Interviewer: What is the target?

Designer: An archaeal flagella protein from Halobacteria containing a FlaD/E domain. Our sequence may be just one domain of it.

Interviewer: The target sequence is: MSAEGEDRDARIEALGDRAREERERFDPPSDPDERALSYLREGLWPVLAVYIEARSSGERLSRAEHAALEDALNEWLELYALCYGVGIDSEFSVRETAELFVETHNIRDTAQLLTHVPARR

The starting design, a 92-residue minibinder, is: SDEIREKLLKAFEFFASLANKTGFGDNPEVSRRMDEIMKEIMNGGDPKEILKSLVKLFLKFLSDIMFDDDSNSEQESELIKAFFEFFKDLNQ

Modelled complex:
């Protein structure tokens, strides 16, 4: 087991743990856009960054790492949607989410396309 | 070998050009980190580790751009697009 593998596993675990902690104390925000952005900054983007880093370096995520990363992804997307008062049962793949980010060039648009919030204008 | 080092230099120059285009090359921390990466390339460092360092540096810069209060959405889109076009070509 390489040092990178141990570091990556810790990053994935921390992302999942923080999402679950945030969910337990979730309180509807007075400024949904601001809170949603913080969840993108602290959750969705770090998850995608782990995935992109691994793919860029030619390292394979183990089956367990991949599952944990997708669990974290979906927990953060559920939190993002809750900022707008919407409960979703999020089951997106991390690969498809990363590909959508690549296509949109925009993390906010990626989240909106997946969750349908906030409502498009 | 010399071929591998030349490929890393090309990747580094692409990333340096991108950083300068977006204004990120003016940041002293960015400049310092890029100098360190260049030294690793010239000293025959492990190509895989050097590539990892470059990718980590750019993902950090993407994060800073995407979540900066003064972010320019056009600059953000250009950076993201250029990075993934280069990465796509690199993996072919």
């Amino acid at each position: 087991m390489s040092a990178e593998g141990e570091d990556r596993d810790a990053r994935i675990e921390a992302l999942g743990d923080r999402a679950r902690e945030e969910r337990e104390r979730f309180d509807p925000p007075s400024d949904p856009d601001e809170r949603a952005l913080s969840y993108l900054r602290e959750g969705l983007w770090p998850v995608l960054a782990v995935y992109i880093e691994a793919r860029s370096s030619g390292e394979r995520l183990s089956r367990a790492e991949h599952a944990a990363l997708e669990d974290a992804l979906n927990e953060w997307l559920e939190l993002y949607a809750l900022c707008y008062g919407v409960g979703i049962d999020s089951e997106f793949s991390v690969r498809e989410t990363a590909e959508l980010f690549v296509e949109t060039h925009n993390i906010r648009d990626t989240a909106q396309l997946l969750t349908h919030v906030p409502a498009r204008r | 070998s010399d071929e591998i080092r030349e490929k890393l230099l090309k990747a580094f120059e692409f990333f340096a050009s991108l950083a300068n285009k977006t204004g990120f090359g003016d940041n002293p921390e960015v400049s310092r980190r890029m100098d360190e990466i260049m030294k690793e390339i010239m000293n025959g460092g492990d190509p895989k580790e050097i590539l990892k360092s470059l990718v980590k540096l750019f993902l950090k810069f993407l994060s800073d751009i995407m979540f900066d209060d003064d972010s320019n959405s056009e600059q953000e889109s250009e950076l993201i697009k250029a990075f993934f076009e280069f990465f796509k070509d690199l993996n072919q």

Where does it sit?

Designer: Its third and fourth helices and the loop between them face a mostly helical site. There the target offers hydrophobic Leu37, Leu40, Trp45, Ile52, Phe101 and Ile107, alongside polar Glu53, Ser56, Ser57 and His105. All structures and changes in binding here are computed, not measured.

Interviewer: We begin with K52Y/V55L/F83T/F84Y. On helix 3, binder Lys52 forms salt bridges with target Glu4 and Glu59, and Val55 touches target Glu53 and Ser56. On helix 4, Phe83 grazes target Ile52, while Phe84 rests on Ile52, Phe101 and Val102. How does this compare with the start?

Designer: It probably does far worse, and has no reliable pose. Losing the lysine's charge or pushing a hydroxyl into a hydrophobic patch could each contribute.

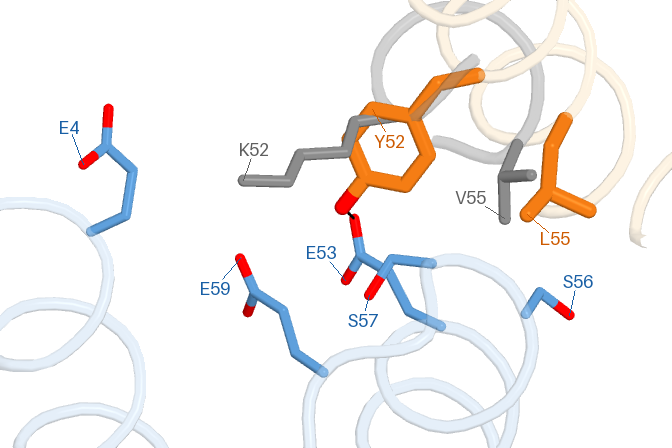
K52Y and V55L near target Glu4, Glu53, Ser56 and Glu59, with old side chains gray, new ones orange and target residues blue. Dashes in these pictures mark polar contacts in a single prediction; the description keeps to bonds found in a majority of the models.

Interviewer: Next is K48Y/K56R/S63M/M66L. Binder Lys48 brushes target Glu59, Lys56 meets target Glu53, and Ser63 meets target Trp45. The binder's loop residue Met66 covers target Trp45, Phe101 and Ile107. Is binding preserved?

Designer: No, it is predicted to fall sharply, with no trustworthy placement. Extra bulk at 63 or a branched side chain at 66 may fit poorly around Trp45.

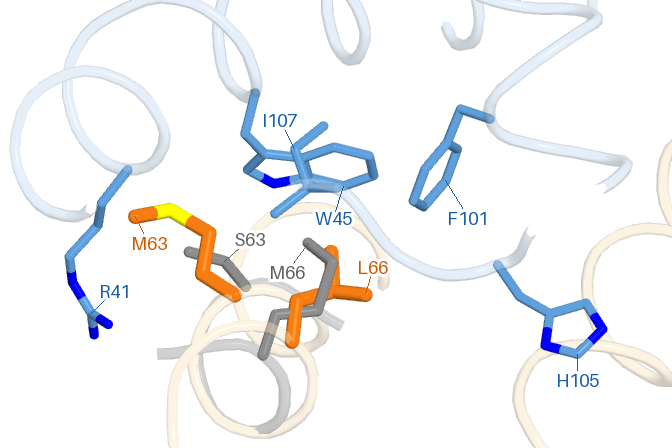
M66L and S63M near target Trp45, Phe101 and Ile107.

Interviewer: K52N/V55L/K56H/L59A changes three positions we have met, plus binder Leu59, which lies against target Trp45, Ile52 and Glu53. Does it make a better binder?

Designer: No, a much worse one in the prediction, and its pose is uncertain. It removes two positive charges facing acidic residues, and alanine may leave a hollow beside Trp45.

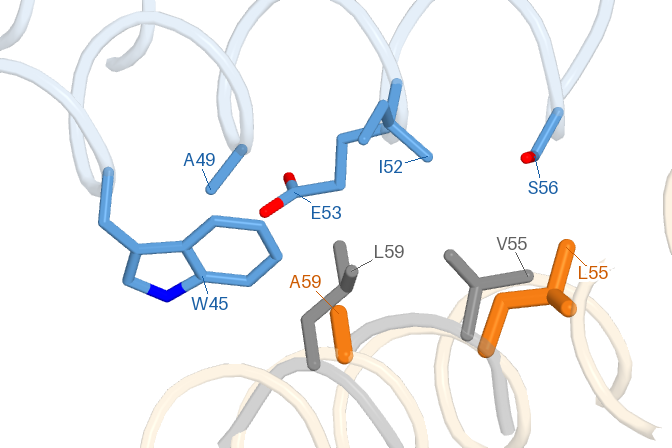
L59A and V55L, laid onto the earlier pose, near target Trp45, Ile52 and Glu53.

Interviewer: Evaluate L51I/L62Y/E76D. Binder Leu51 grazes target Ser56, Leu62 leans on target Trp45, and Glu76 forms a salt bridge with target Arg108.

Designer: It probably underperforms the running best. Tyr62 reaches target Phe101 and Ile107 and hydrogen-bonds to the backbone of His105 and Ile107, while Ile51 still only grazes Ser56. But the binder shifts, its Ser63 and Met66 leave Trp45, and the shorter Asp76 loses the salt bridge. The tyrosine may gain its contacts by displacing its neighbors.

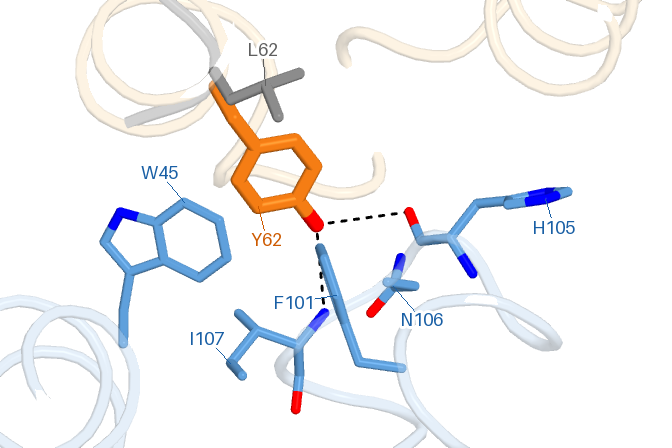
L62Y near target Trp45, Phe101, His105 and Ile107.

Interviewer: E49D/F67Q/E76M/F83I revisits 76 and 83. Binder Glu49 sits near the like-charged target Glu4, and the binder's loop residue Phe67 nestles among target Leu37, Leu40, Arg41, Trp45 and Ile107. Does binding survive?

Designer: It is predicted to drop steeply, and no pose is convincing. Polar glutamine seems a poor substitute for a ring in that greasy pocket, and methionine cannot keep the salt bridge.

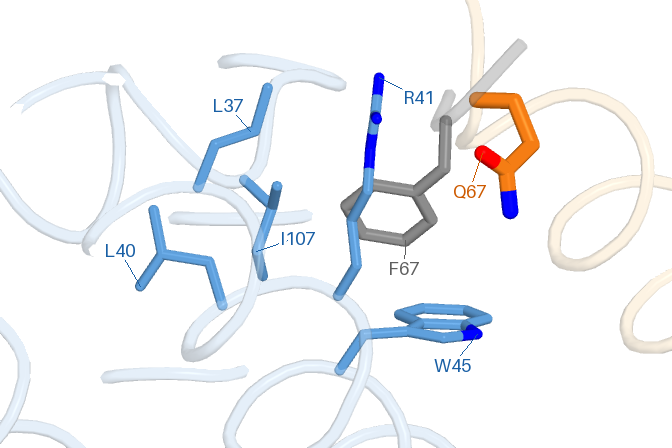
F67Q near target Leu37, Leu40, Arg41, Trp45 and Ile107.

Interviewer: Does K56G/L59R/F67L/F83N help? It replaces both Leu59 and Phe67, which touch target Trp45, along with Lys56 and the peripheral Phe83.

Designer: No, the modelled binder is far worse and cannot be placed with confidence. Arginine brings charge to a largely hydrophobic spot, leucine may underfill the pocket, and glycine can weaken a helix.

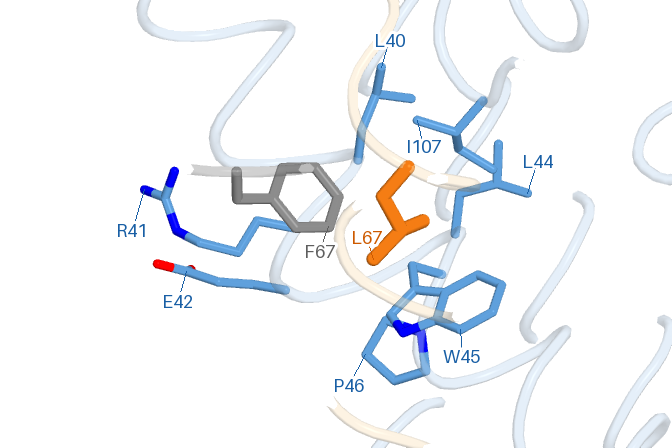
F67L, laid onto the earlier pose, near target Leu40, Arg41, Trp45 and Ile107.

Interviewer: How does K52R/L59R/F83I compare? It alters the salt-bridging Lys52, Leu59 against target Trp45, and Phe83 at the edge of target Ile52.

Designer: It probably falls far short, without a dependable pose. Since the other edits preserve charge or hydrophobicity, Arg59 is the natural suspect, though it is not tested alone.

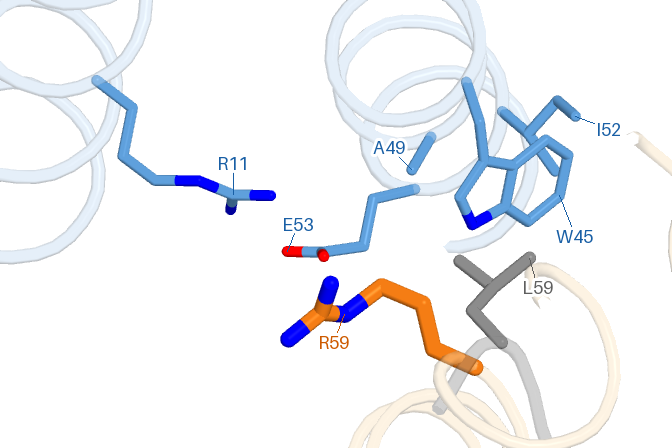
L59R, laid onto the earlier pose, near target Trp45, Ala49, Ile52 and Glu53.

Interviewer: I80Y/F84L/F87W is all on helix 4. Binder Ile80 touches target Phe101 and His105, Phe84 sits on the neighboring hydrophobic patch, and Phe87 rests on target Ser56. Is binding retained?

Designer: No, a large loss is predicted, and the placement is unclear. Enlarging the flanking residues while shrinking the middle one may spoil the fit of this helix face.

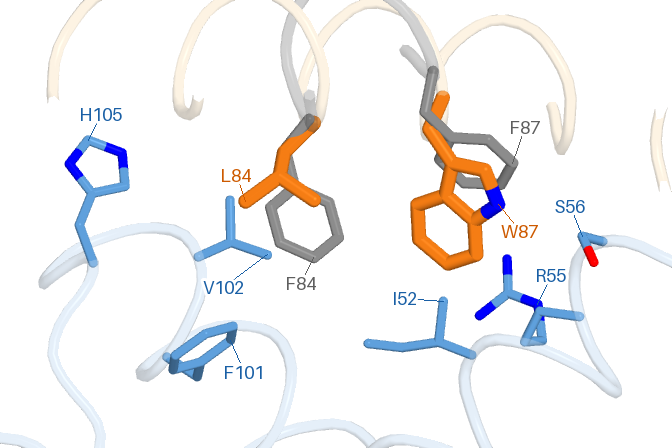
F84L and F87W near target Ile52, Ser56, Phe101 and Val102.

Interviewer: Is E49Y/K56N/M66E an improvement? It replaces Glu49 near target Glu4, Lys56 on target Glu53, and Met66 between target Trp45 and Ile107.

Designer: No, it is expected to bind far worse, with no settled pose. Burying a glutamate among hydrophobic side chains could outweigh any relief of repulsion at 49.

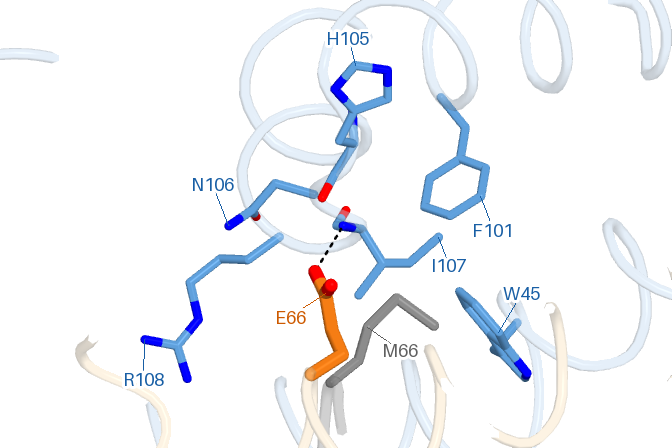
M66E near target Trp45, Phe101, Ile107 and Arg108.

Interviewer: Assess L59V/I80E/K81G. Binder Leu59 spans target Trp45, Ile52 and Glu53, while Ile80 and Lys81 both touch target His105.

Designer: It probably trails the running best. Val59 keeps only Trp45, Glu80 hardly reaches His105, and Gly81 has no stable contact. Binder Ser63 gains a hydrogen bond to Trp45, but Phe84 leaves target Ile52 and Phe87 leaves target Ser56. That suggests helix 4 has loosened.

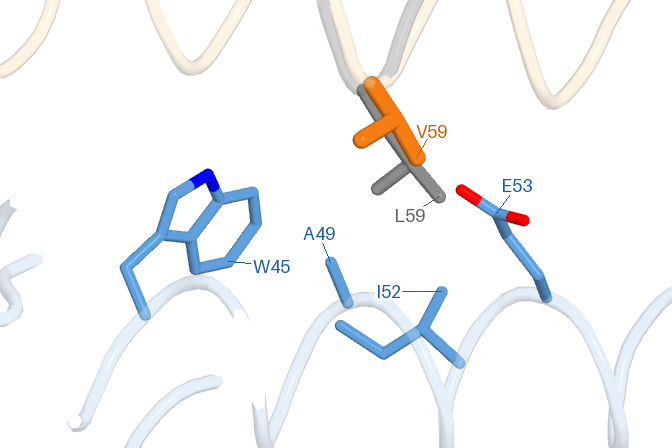
L59V near target Trp45, Ala49, Ile52 and Glu53.

Interviewer: K52V/L59D/F87Y changes the salt-bridging lysine, the leucine on target Trp45 and the ring on target Ser56. Does binding hold?

Designer: No, the prediction is much weaker and the pose unreliable. Aspartate at 59 would face hydrophobic residues and the like-charged target Glu53, a plausible double penalty.

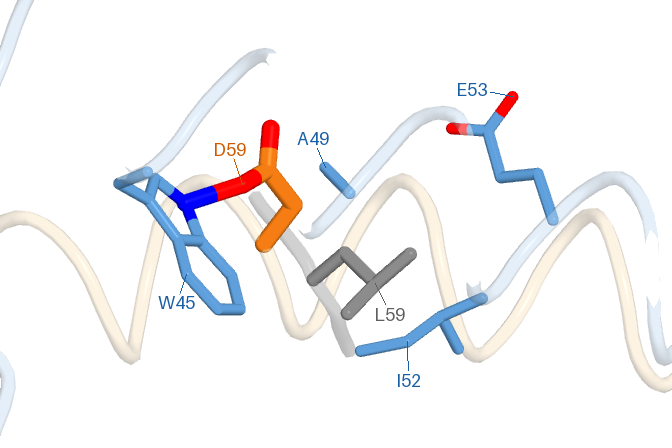
L59D near target Trp45, Ala49, Ile52 and Glu53.

Interviewer: Does V55R/K56Y/L59D make a better binder? All three original residues touch target Glu53.

Designer: No, it is predicted to be far worse, again without a credible pose. Arginine might in principle pair with Glu53, but it does not rescue this combination, perhaps because the aspartate remains.

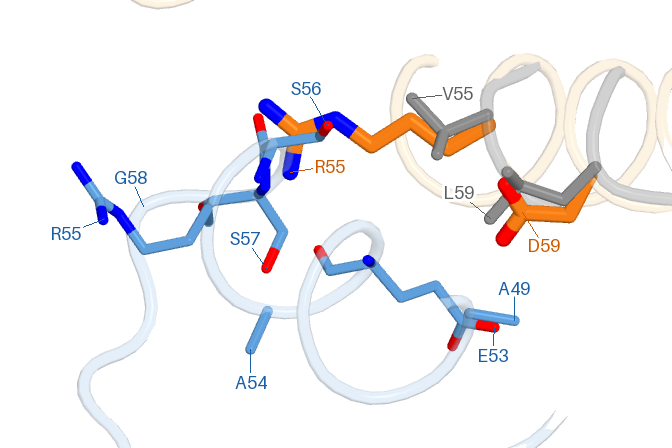
L59D and V55R, laid onto the earlier pose, near target Ala49, Glu53 and Ser56.

Interviewer: How does F67L/S77E/I80A/F87W fare? Binder Phe67 fills its pocket, Ser77 skims target His105, Ile80 touches target Phe101 and His105, and Phe87 covers target Ser56.

Designer: Probably far worse than the running best. Glu77 hydrogen-bonds to His105, and Trp87 to Ser56. But the pose shifts, Leu67 misses target Leu37 and Leu40, Ala80 misses Phe101, and binder Met66 leaves target Trp45. The new hydrogen bonds apparently cannot repay the lost hydrophobic packing.

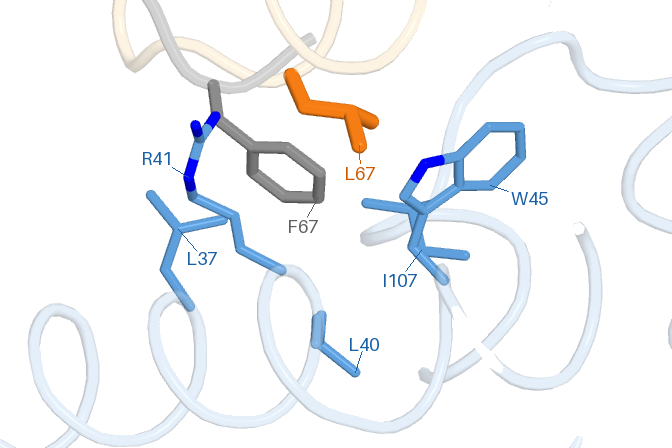
F67L near target Leu37, Leu40, Arg41, Trp45 and Ile107.

Interviewer: Take K48R/S63G/F86L/F87I. Binder Lys48 brushes target Glu59, Ser63 touches target Trp45, Phe86 has no lasting target contact, and Phe87 rests on target Ser56. Is binding preserved?

Designer: Preserved and improved, by prediction, so this becomes the running best. Arg48 hydrogen-bonds to the backbone of target Ser57, which may secure that end of helix 3. Gly63 and Ile87 only graze their partners, Leu86 stays clear of the target, and binder Val55 leaves target Glu53. The contacts explain the gain only partly, and no single edit can take credit.

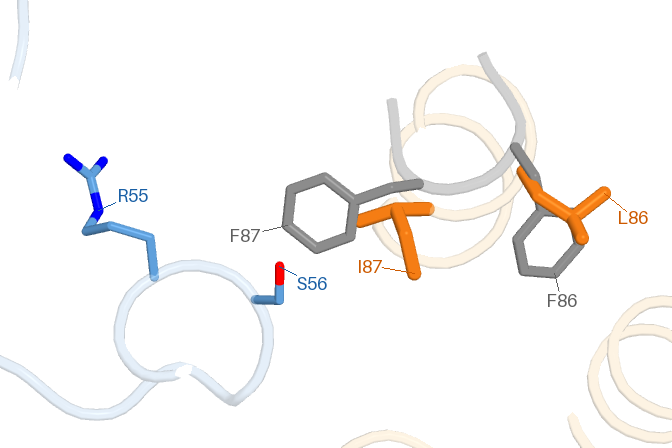
F87I and F86L near target Arg55 and Ser56.

Interviewer: On that design, does R48Y/K56E/L59F/M66N help? Binder Arg48 holds the target backbone, Lys56 now forms a salt bridge with target Glu53, Leu59 touches target Trp45, Ala49, Ile52 and Glu53, and Met66 covers target Trp45, Phe101 and Ile107.

Designer: No, it is predicted to be much worse. Tyr48 loses the hydrogen bond, and Glu56 puts like charge beside Glu53. Asn66 gains backbone hydrogen bonds to target His105 and Ile107. Phe59 reaches Phe101 as binder Ile80 and Phe84 lose it, so the larger ring may crowd out helix 4.

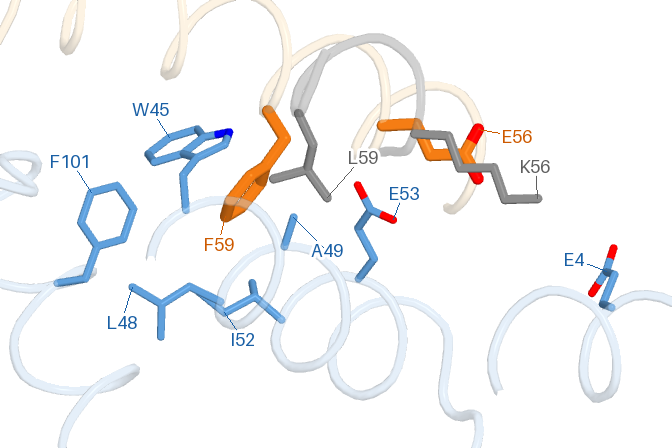
L59F and K56E near target Trp45, Ile52, Glu53 and Phe101.

Interviewer: Evaluate K52H/V55Q/K81N. Binder Lys52 pairs with target Glu4 and Glu59, Val55 touches target Ser56, and Lys81 touches target His105.

Designer: It probably lags far behind the running best, and its placement is doubtful. Lost positive charge or lost packing could be responsible, but there are no reliable contacts to decide.

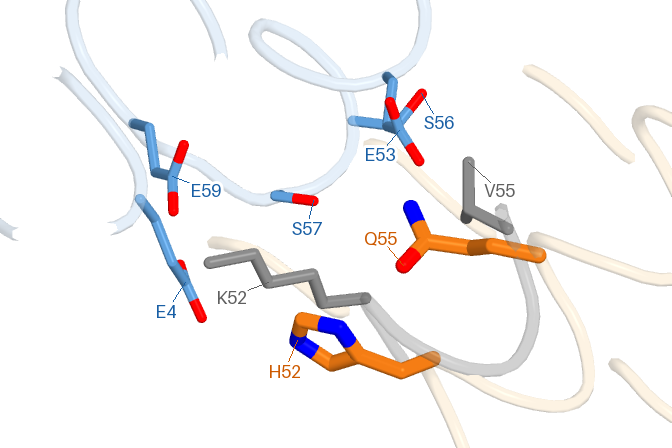
V55Q and K52H near target Glu4, Glu53, Ser56 and Glu59.

Interviewer: What about L59V/L62M/S77A? Binder Leu59 and Leu62 both lie against target Trp45, and Ser77 skims target Thr104 and His105. Is binding maintained?

Designer: It is predicted to improve greatly, making this the running best. Val59 touches target Trp45 and Ala49, and its backbone hydrogen-bonds to Trp45. Met62 stays on Trp45, and Ala77 settles on His105. Binder Arg48 and Leu51 engage target Ser56, although Lys52 loses target Glu59 and Lys56 loses its packing on target Glu53. Smaller or more flexible side chains may let the helices seat better. L59V also appeared in a losing round, so its effect may depend on the edits beside it.

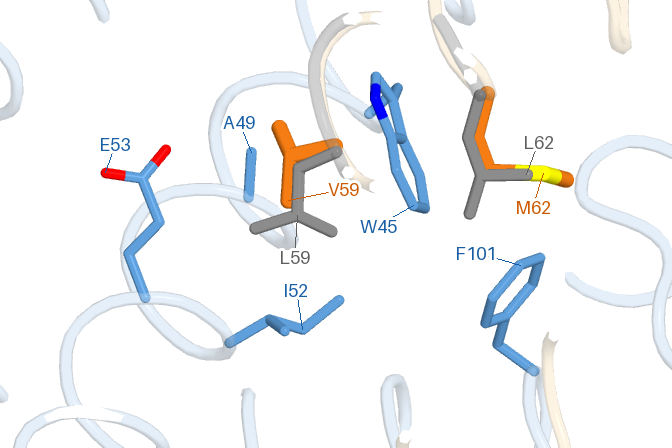
L59V and L62M near target Trp45, Ala49, Ile52 and Phe101.

Interviewer: Which design is best overall?

Designer: That one, carrying K48R/L59V/L62M/S63G/S77A/F86L/F87I. Its modelled interface is confident, and it is predicted to bind far better than the start.

Its sequence is: SDEIREKLLKAFEFFASLANKTGFGDNPEVSRRMDEIMKEIMNGGDPREILKSLVKLFVKFMGDIMFDDDSNSEQEAELIKAFFELIKDLNQ

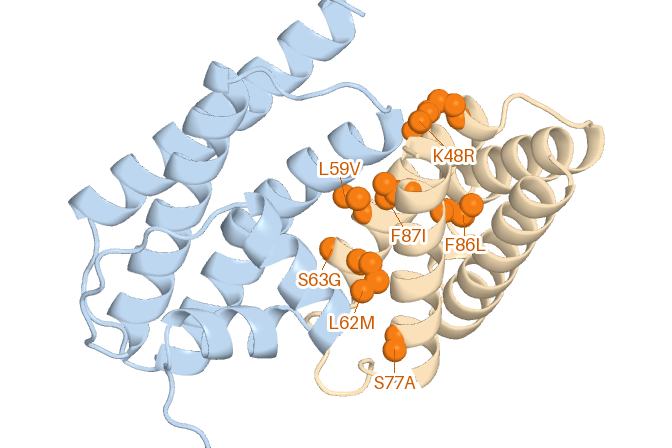
The final complex, with the target pale blue, the binder pale orange and side chains that differ from the start as orange spheres.

Interviewer: So what does this target want?

Designer: The predictions favor hydrophobic cover around target Trp45, from a compact binder Val59, flexible Met62 and Met66, and aromatic Phe67 reaching target Leu37 and Leu40. On helix 4, they favor Ile80 and Phe84 over the target's Ile52, Phe101 and Val102, with Ala77 and Lys81 at target His105. Near target Ser56 and Ser57, they favor Arg48 bonding to the backbone, with aliphatic Leu51, Val55 and Ile87. Binder Lys52 and Lys56 are worth keeping, since every variant replacing them fares worse.

They disfavor charge or a large ring at binder position 59, polar residues at 66, smaller residues at 67, and hydrogen bonds gained at the cost of packing. Because the edits come in groups, these preferences remain inferences.